Engineer: The target is a phage protein from bacteria.

Target sequence: MLKTFIKRPVKVQAIQFTAENKDAVYSWARTVQSNVYHDRDIEESPILRIPTLEGEMVCLIGDYLIVEPFPTDWRKLYPCKKSIFEQSYDIAESSIQ

Starting minibinder: QSREEREDEAMFFMRLFVLEVLDEAGIEPTADNYKKARALLFEIFGVPLKHPSDYVEAVRIMEEYEENAEGMEYLRREVRRLLRR

Analyst: All structures and effects on binding here are a model's predictions, with no measurement behind them.

Engineer: What do Met11Phe and Tyr34Arg do to the binder?

Analyst: Predicted affinity falls. Met11 lay against the target's Glu54 and Met57, while Tyr34 touched its Leu53 and hydrogen-bonded to Glu54. The mutant has no reliable placement, and the mutations' effects can't be separated. The starting sequence remains the working design.

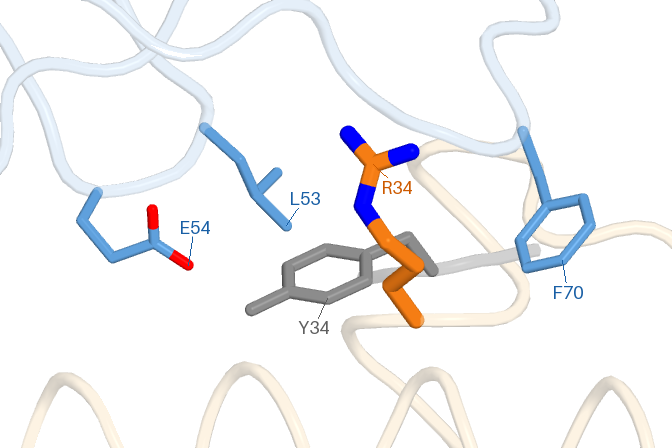
Tyr34Arg is shown with the old side chain gray, the new one orange, and target residues Leu53, Glu54 and Phe70 blue. Each close-up shows one of several predicted models, with close polar atoms joined by dashes; the text follows the consensus of the predictions, so the two can differ.

Engineer: And Phe12Tyr with Leu19Ile?

Analyst: The modelled interaction gets weaker. Phe12 sat among the target's Ile66, Tyr78, Cys80, Ile84 and Tyr89, and Leu19 met its Phe70. A hydroxyl may be costly in that greasy patch, or isoleucine may suit the helix less, but the mutant's pose is uncertain.

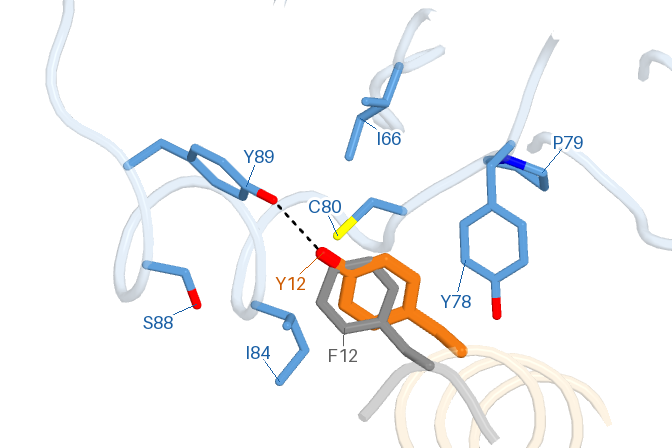
Phe12Tyr appears with target residues including Ile66, Tyr78 and Ile84.

Engineer: What about Arg15Gln and Glu28Arg?

Analyst: The modelled interface deteriorates, leaving no dependable pose. Arg15, on the binder's first helix, formed a salt bridge with target Glu68 and leaned on target Tyr78. The binder's loop residue Glu28 had no lasting contact, so losing Arg15's charge seems the likelier cause.

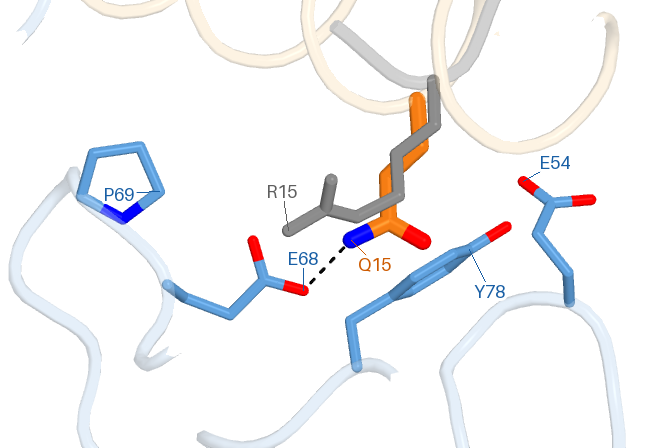
Arg15Gln is drawn with target Glu54, Glu68 and Tyr78.

Engineer: Suppose Glu9Tyr accompanies Arg15Met?

Analyst: Predicted affinity drops. Glu9 used to touch target Ile84. Methionine keeps much of arginine's length but cannot form its salt bridge with target Glu68. With the docking unresolved, either mutation could be responsible.

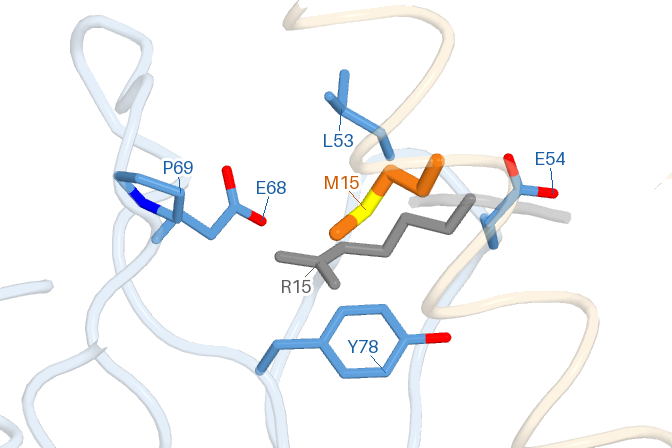
Arg15Met appears beside target Glu54, Glu68 and Tyr78.

Engineer: How does Asp8Gln with Tyr34Arg fare?

Analyst: The modelled interaction gets much stronger, and this becomes the working design. Asp8 paired with target Lys81; Gln8 instead rests on the target's strand at Met57 and Val58, hydrogen-bonding to the Val58 backbone. On the binder's second helix, Arg34 still touches target Leu53 and forms salt bridges with Glu54 and Glu68, an acidic patch that plausibly welcomes its charge.

The binder also shifts, gaining contact with target Gly55 and Pro71. Its Phe12 leaves target Ile66 and Tyr89, and its Arg38 loses a salt bridge to Glu54. Since Tyr34Arg also appeared in a weaker mutant, it can't take sole credit.

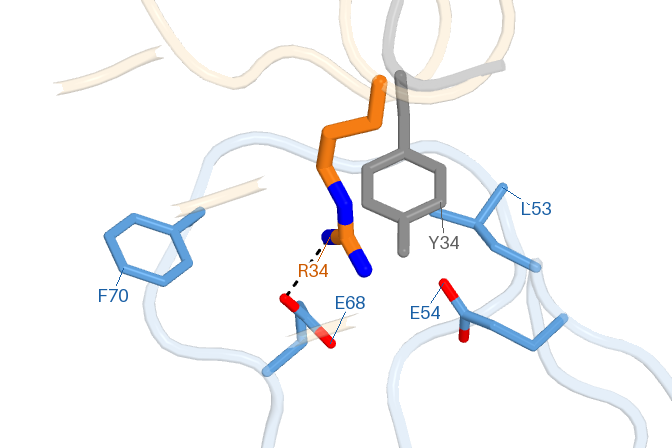
Tyr34Arg is shown with target Leu53, Glu54, Glu68 and Phe70.

Engineer: What happens with Glu9Lys and Tyr55Glu?

Analyst: Predicted affinity falls sharply. Glu9 had a salt bridge with target Lys81 in the shifted pose; lysine touches Lys81 and Ile84 but brings like charges together. Tyr55, on the binder's third helix, lay against target Glu54 and hydrogen-bonded to its backbone. Glutamate holds no contact there, perhaps through repulsion.

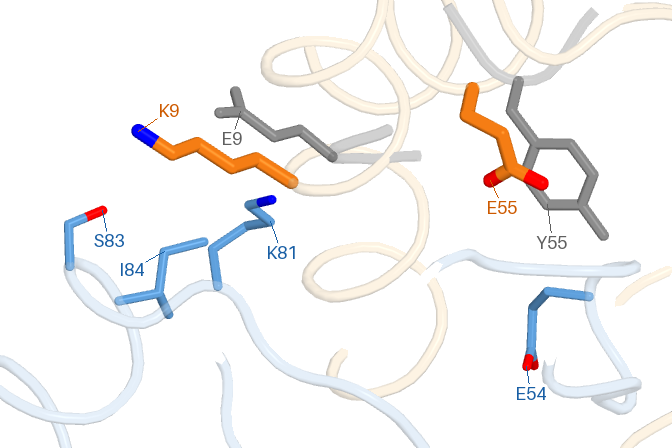
Glu9Lys and Tyr55Glu appear with target Glu54, Lys81 and Ile84.

Engineer: And Arg38Lys alone?

Analyst: The modelled interface deteriorates. Lysine preserves the hydrogen bond to target Leu53's backbone, but binder Ala31 loses touch with Leu53, and binder Arg34 loses its salt bridge to Glu54. Arginine may help seat the second helix.

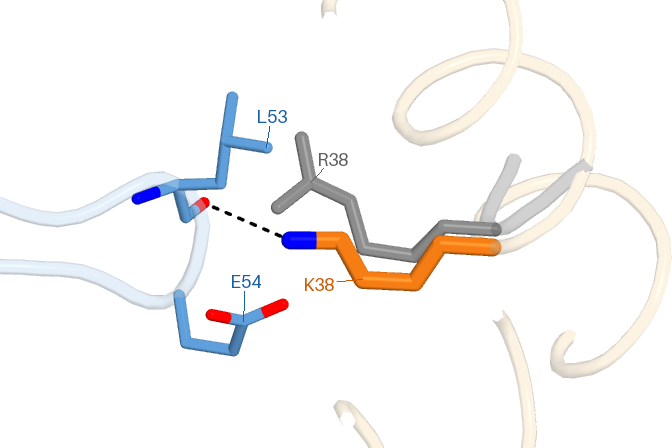
Arg38Lys is drawn beside target Leu53 and Glu54.

Engineer: What does Arg15Asn do?

Analyst: It makes the modelled interaction far weaker, with no trustworthy pose. In the working design, Arg15 contacts the target's Glu54, pairs with Glu68 and hydrogen-bonds to Tyr78. Short, neutral asparagine probably cannot sustain that network.

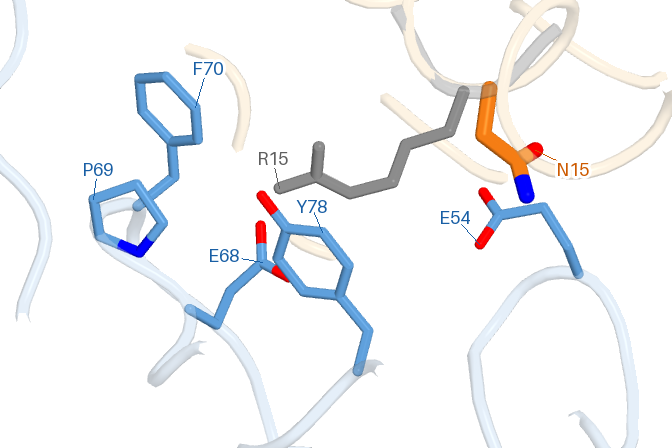
Arg15Asn is overlaid on the working design's pose, with target Glu54, Glu68 and Tyr78.

Engineer: How about Pro29Met with Arg34Tyr?

Analyst: There is a large fall in predicted affinity. Met29 keeps the binder loop's contact with target Phe70 and adds Thr72. Tyr34 touches the target's Leu53, Glu54 and Trp74, but offers a hydrogen bond to Glu54 in place of arginine's salt bridges. Contacts with target Gly55 and Pro71 also go. Lost charge pairing or a looser loop could outweigh the gains.

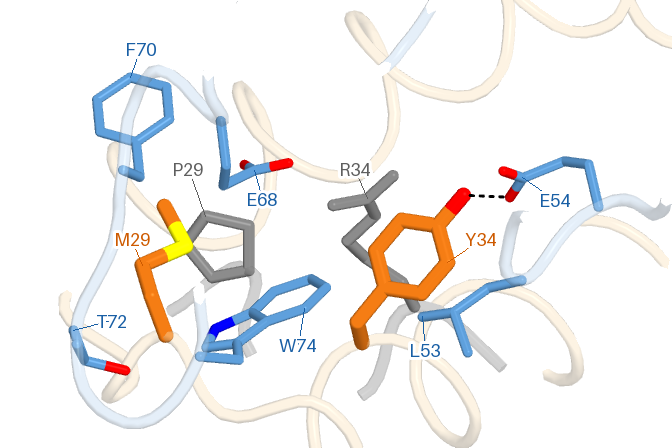
Arg34Tyr and Pro29Met appear with target Glu54, Glu68, Phe70, Thr72 and Trp74.

Engineer: And Met11Tyr plus Arg15Ser?

Analyst: The modelled interface deteriorates badly, and the binder's placement becomes uncertain. Met11 fitted against the target's Glu54, Gly55 and Met57, where a rigid ring might be crowded. Losing Arg15's network could also explain the result.

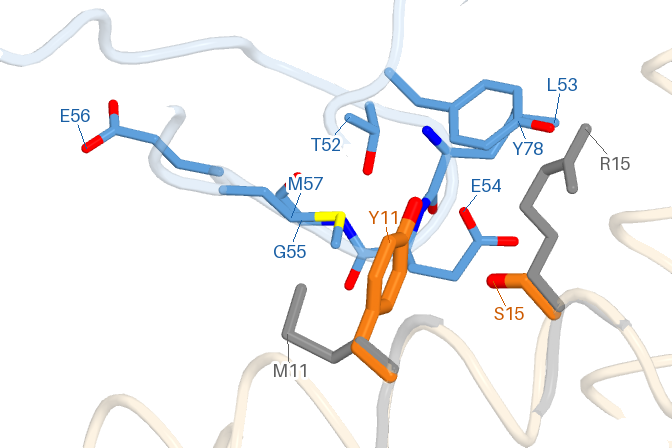
Met11Tyr and Arg15Ser are overlaid on the working design's pose, with target Glu54, Gly55, Met57 and Tyr78.

Engineer: What comes of Phe12Ala?

Analyst: Predicted affinity falls steeply, and no clear pose emerges. Phe12 covered the target's Tyr78, Cys80 and Ile84; alanine's methyl group is probably too small to engage that surface.

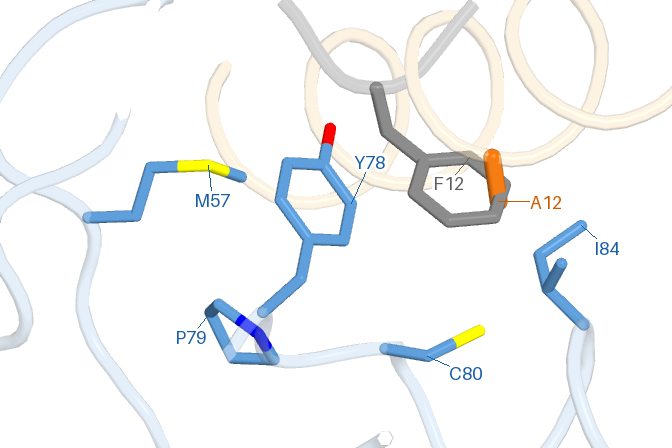
Phe12Ala is shown with target Tyr78, Cys80 and Ile84.

Engineer: What about Arg15Ser by itself?

Analyst: The modelled interaction gets much weaker, again without a settled pose. Serine has neither the reach nor the charge to pair with target Glu68. This mutation is damaging on its own, so the earlier pairing says little about Met11Tyr.

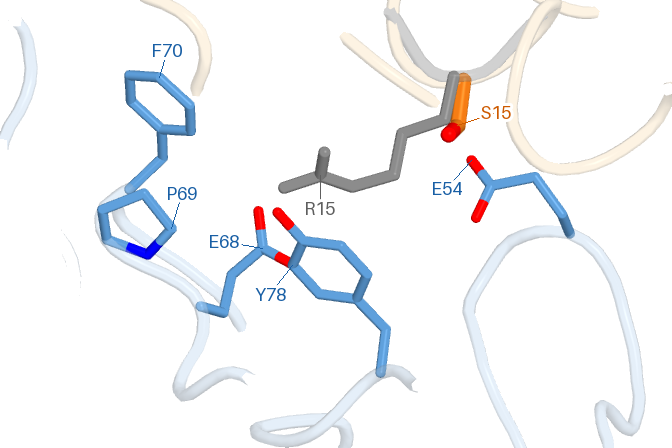
Arg15Ser is superimposed on the working design's pose, with target Glu54, Glu68 and Tyr78.

Engineer: How do Phe12Met and Lys35Leu fare together?

Analyst: Predicted affinity rises, and both join the working design. Met12 retains contact with target Tyr78 while giving up Cys80 and Ile84, so a ring appears dispensable. Leu35 touches target Leu53 as lysine did, but removes a positive charge near target Arg75. Relieving that repulsion may help, though neither mutation is tested alone.

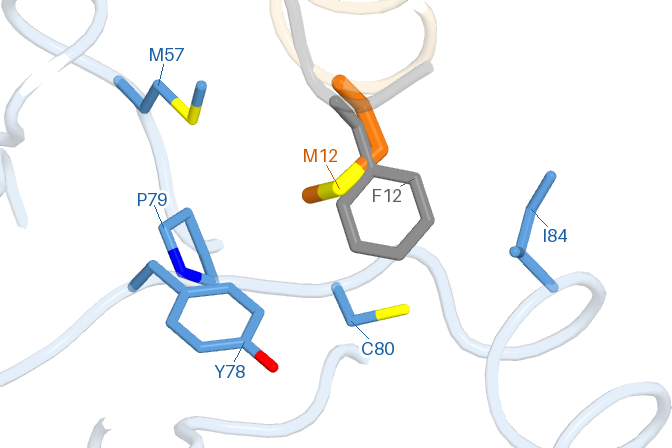
Phe12Met appears with target Met57, Tyr78, Cys80 and Ile84.

Engineer: And Asp23Tyr?

Analyst: The modelled interface deteriorates greatly. Asp23 formed a salt bridge with target Lys7, whereas tyrosine merely lies against it. Binder Met12 gains contact with target Ile84, apparently too little to replace the charge pair.

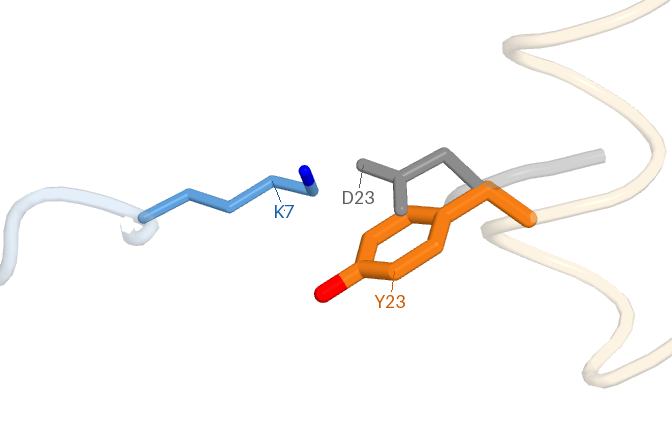
Asp23Tyr is drawn beside target Lys7.

Engineer: What does Arg15Met do alone?

Analyst: Predicted affinity plunges, and the mutant can't be placed reliably. Methionine could mimic arginine's greasy stem, but not its salt bridge to target Glu68 or its hydrogen bond to target Tyr78. Length alone seems insufficient.

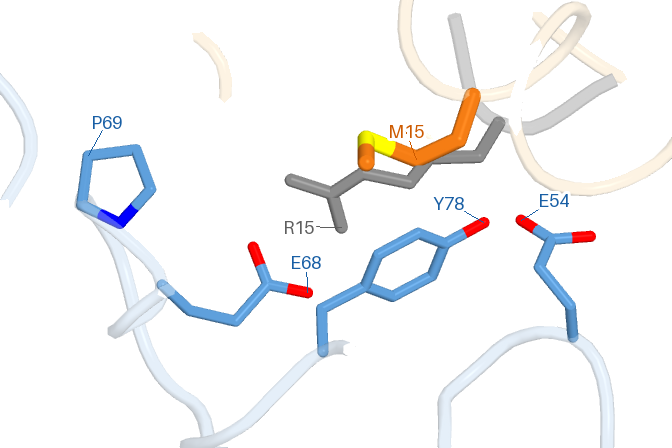
Arg15Met is shown with target Glu54, Glu68, Pro69 and Tyr78.

Engineer: How about Leu16Gln?

Analyst: The modelled interface improves, so the working design takes Gln16. Neither side chain at this first-helix position makes a persistent contact with the target, so the contacts don't explain the gain.

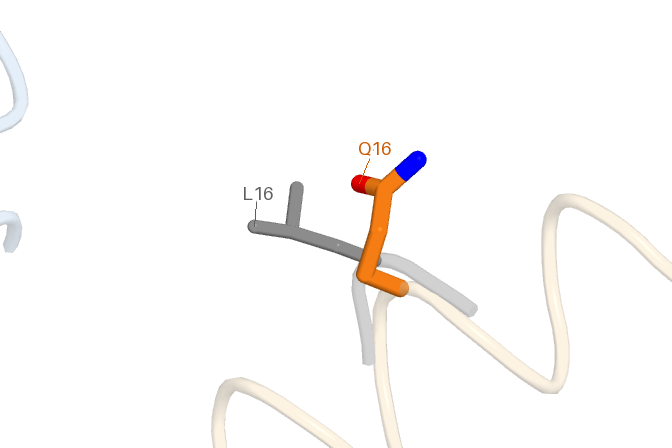
Leu16Gln is shown with no target residue near enough to draw.

Engineer: And Glu4Val with Gln8Tyr?

Analyst: The modelled interaction becomes far weaker. Valine gives up Glu4's salt bridge with target Arg49. Tyr8 still touches target Met57 but loses glutamine's hydrogen bond to the Val58 backbone. Either polar link may help secure the start of the first helix.

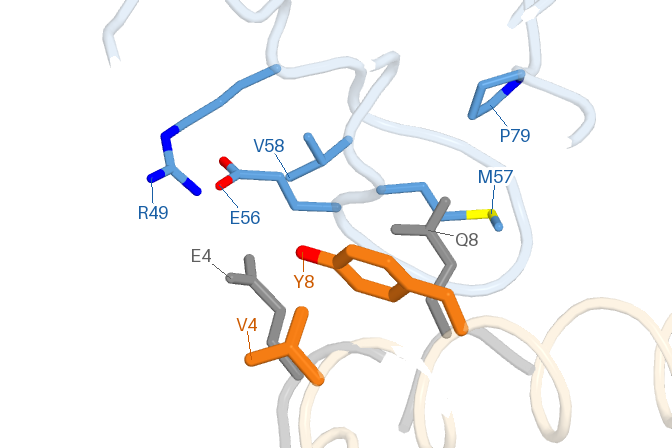
Gln8Tyr and Glu4Val appear with target Arg49, Met57 and Val58.

Engineer: Which design comes out best overall?

Analyst: The one carrying Asp8Gln, Phe12Met, Leu16Gln, Tyr34Arg and Lys35Leu. Its predicted affinity is far above the start's, and its interface is modelled with confidence.

Final sequence: QSREEREQEAMMFMRQFVLEVLDEAGIEPTADNRLKARALLFEIFGVPLKHPSDYVEAVRIMEEYEENAEGMEYLRREVRRLLRR

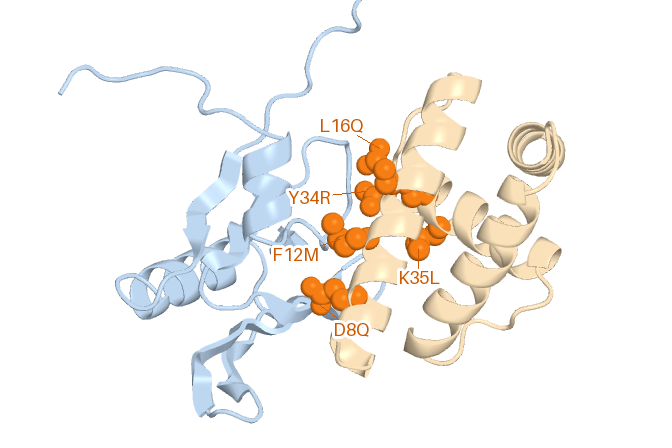
The final complex shows the target in pale blue, the binder in pale orange, and side chains that differ from the start as orange spheres.

Engineer: What does this target want from a binder?

Analyst: The predictions favor arginines at binder positions 15 and 34, facing the target's acidic Glu54 and Glu68. The case is clearest for Arg15, where every replacement tried lowers predicted affinity. They also favor acidic Asp23 opposite target Lys7 and, less certainly, Glu4 opposite target Arg49.

Binder Gln8, Arg38 and Tyr55 supply hydrogen bonds to the target's backbone at Val58, Leu53 and Glu54, respectively. Nonpolar side chains complete the modelled fit: Met11 and Met12 around target Met57 and Tyr78, Leu19 and Pro29 on target Phe70, and Ala31 and Leu35 on target Leu53.

The predictions argue against shrinking position 12 to alanine, substituting lysine at 38, or trading salt bridges and backbone hydrogen bonds for bulk alone. More tentatively, they discourage like charges near the target's Glu54, Arg75 and Lys81.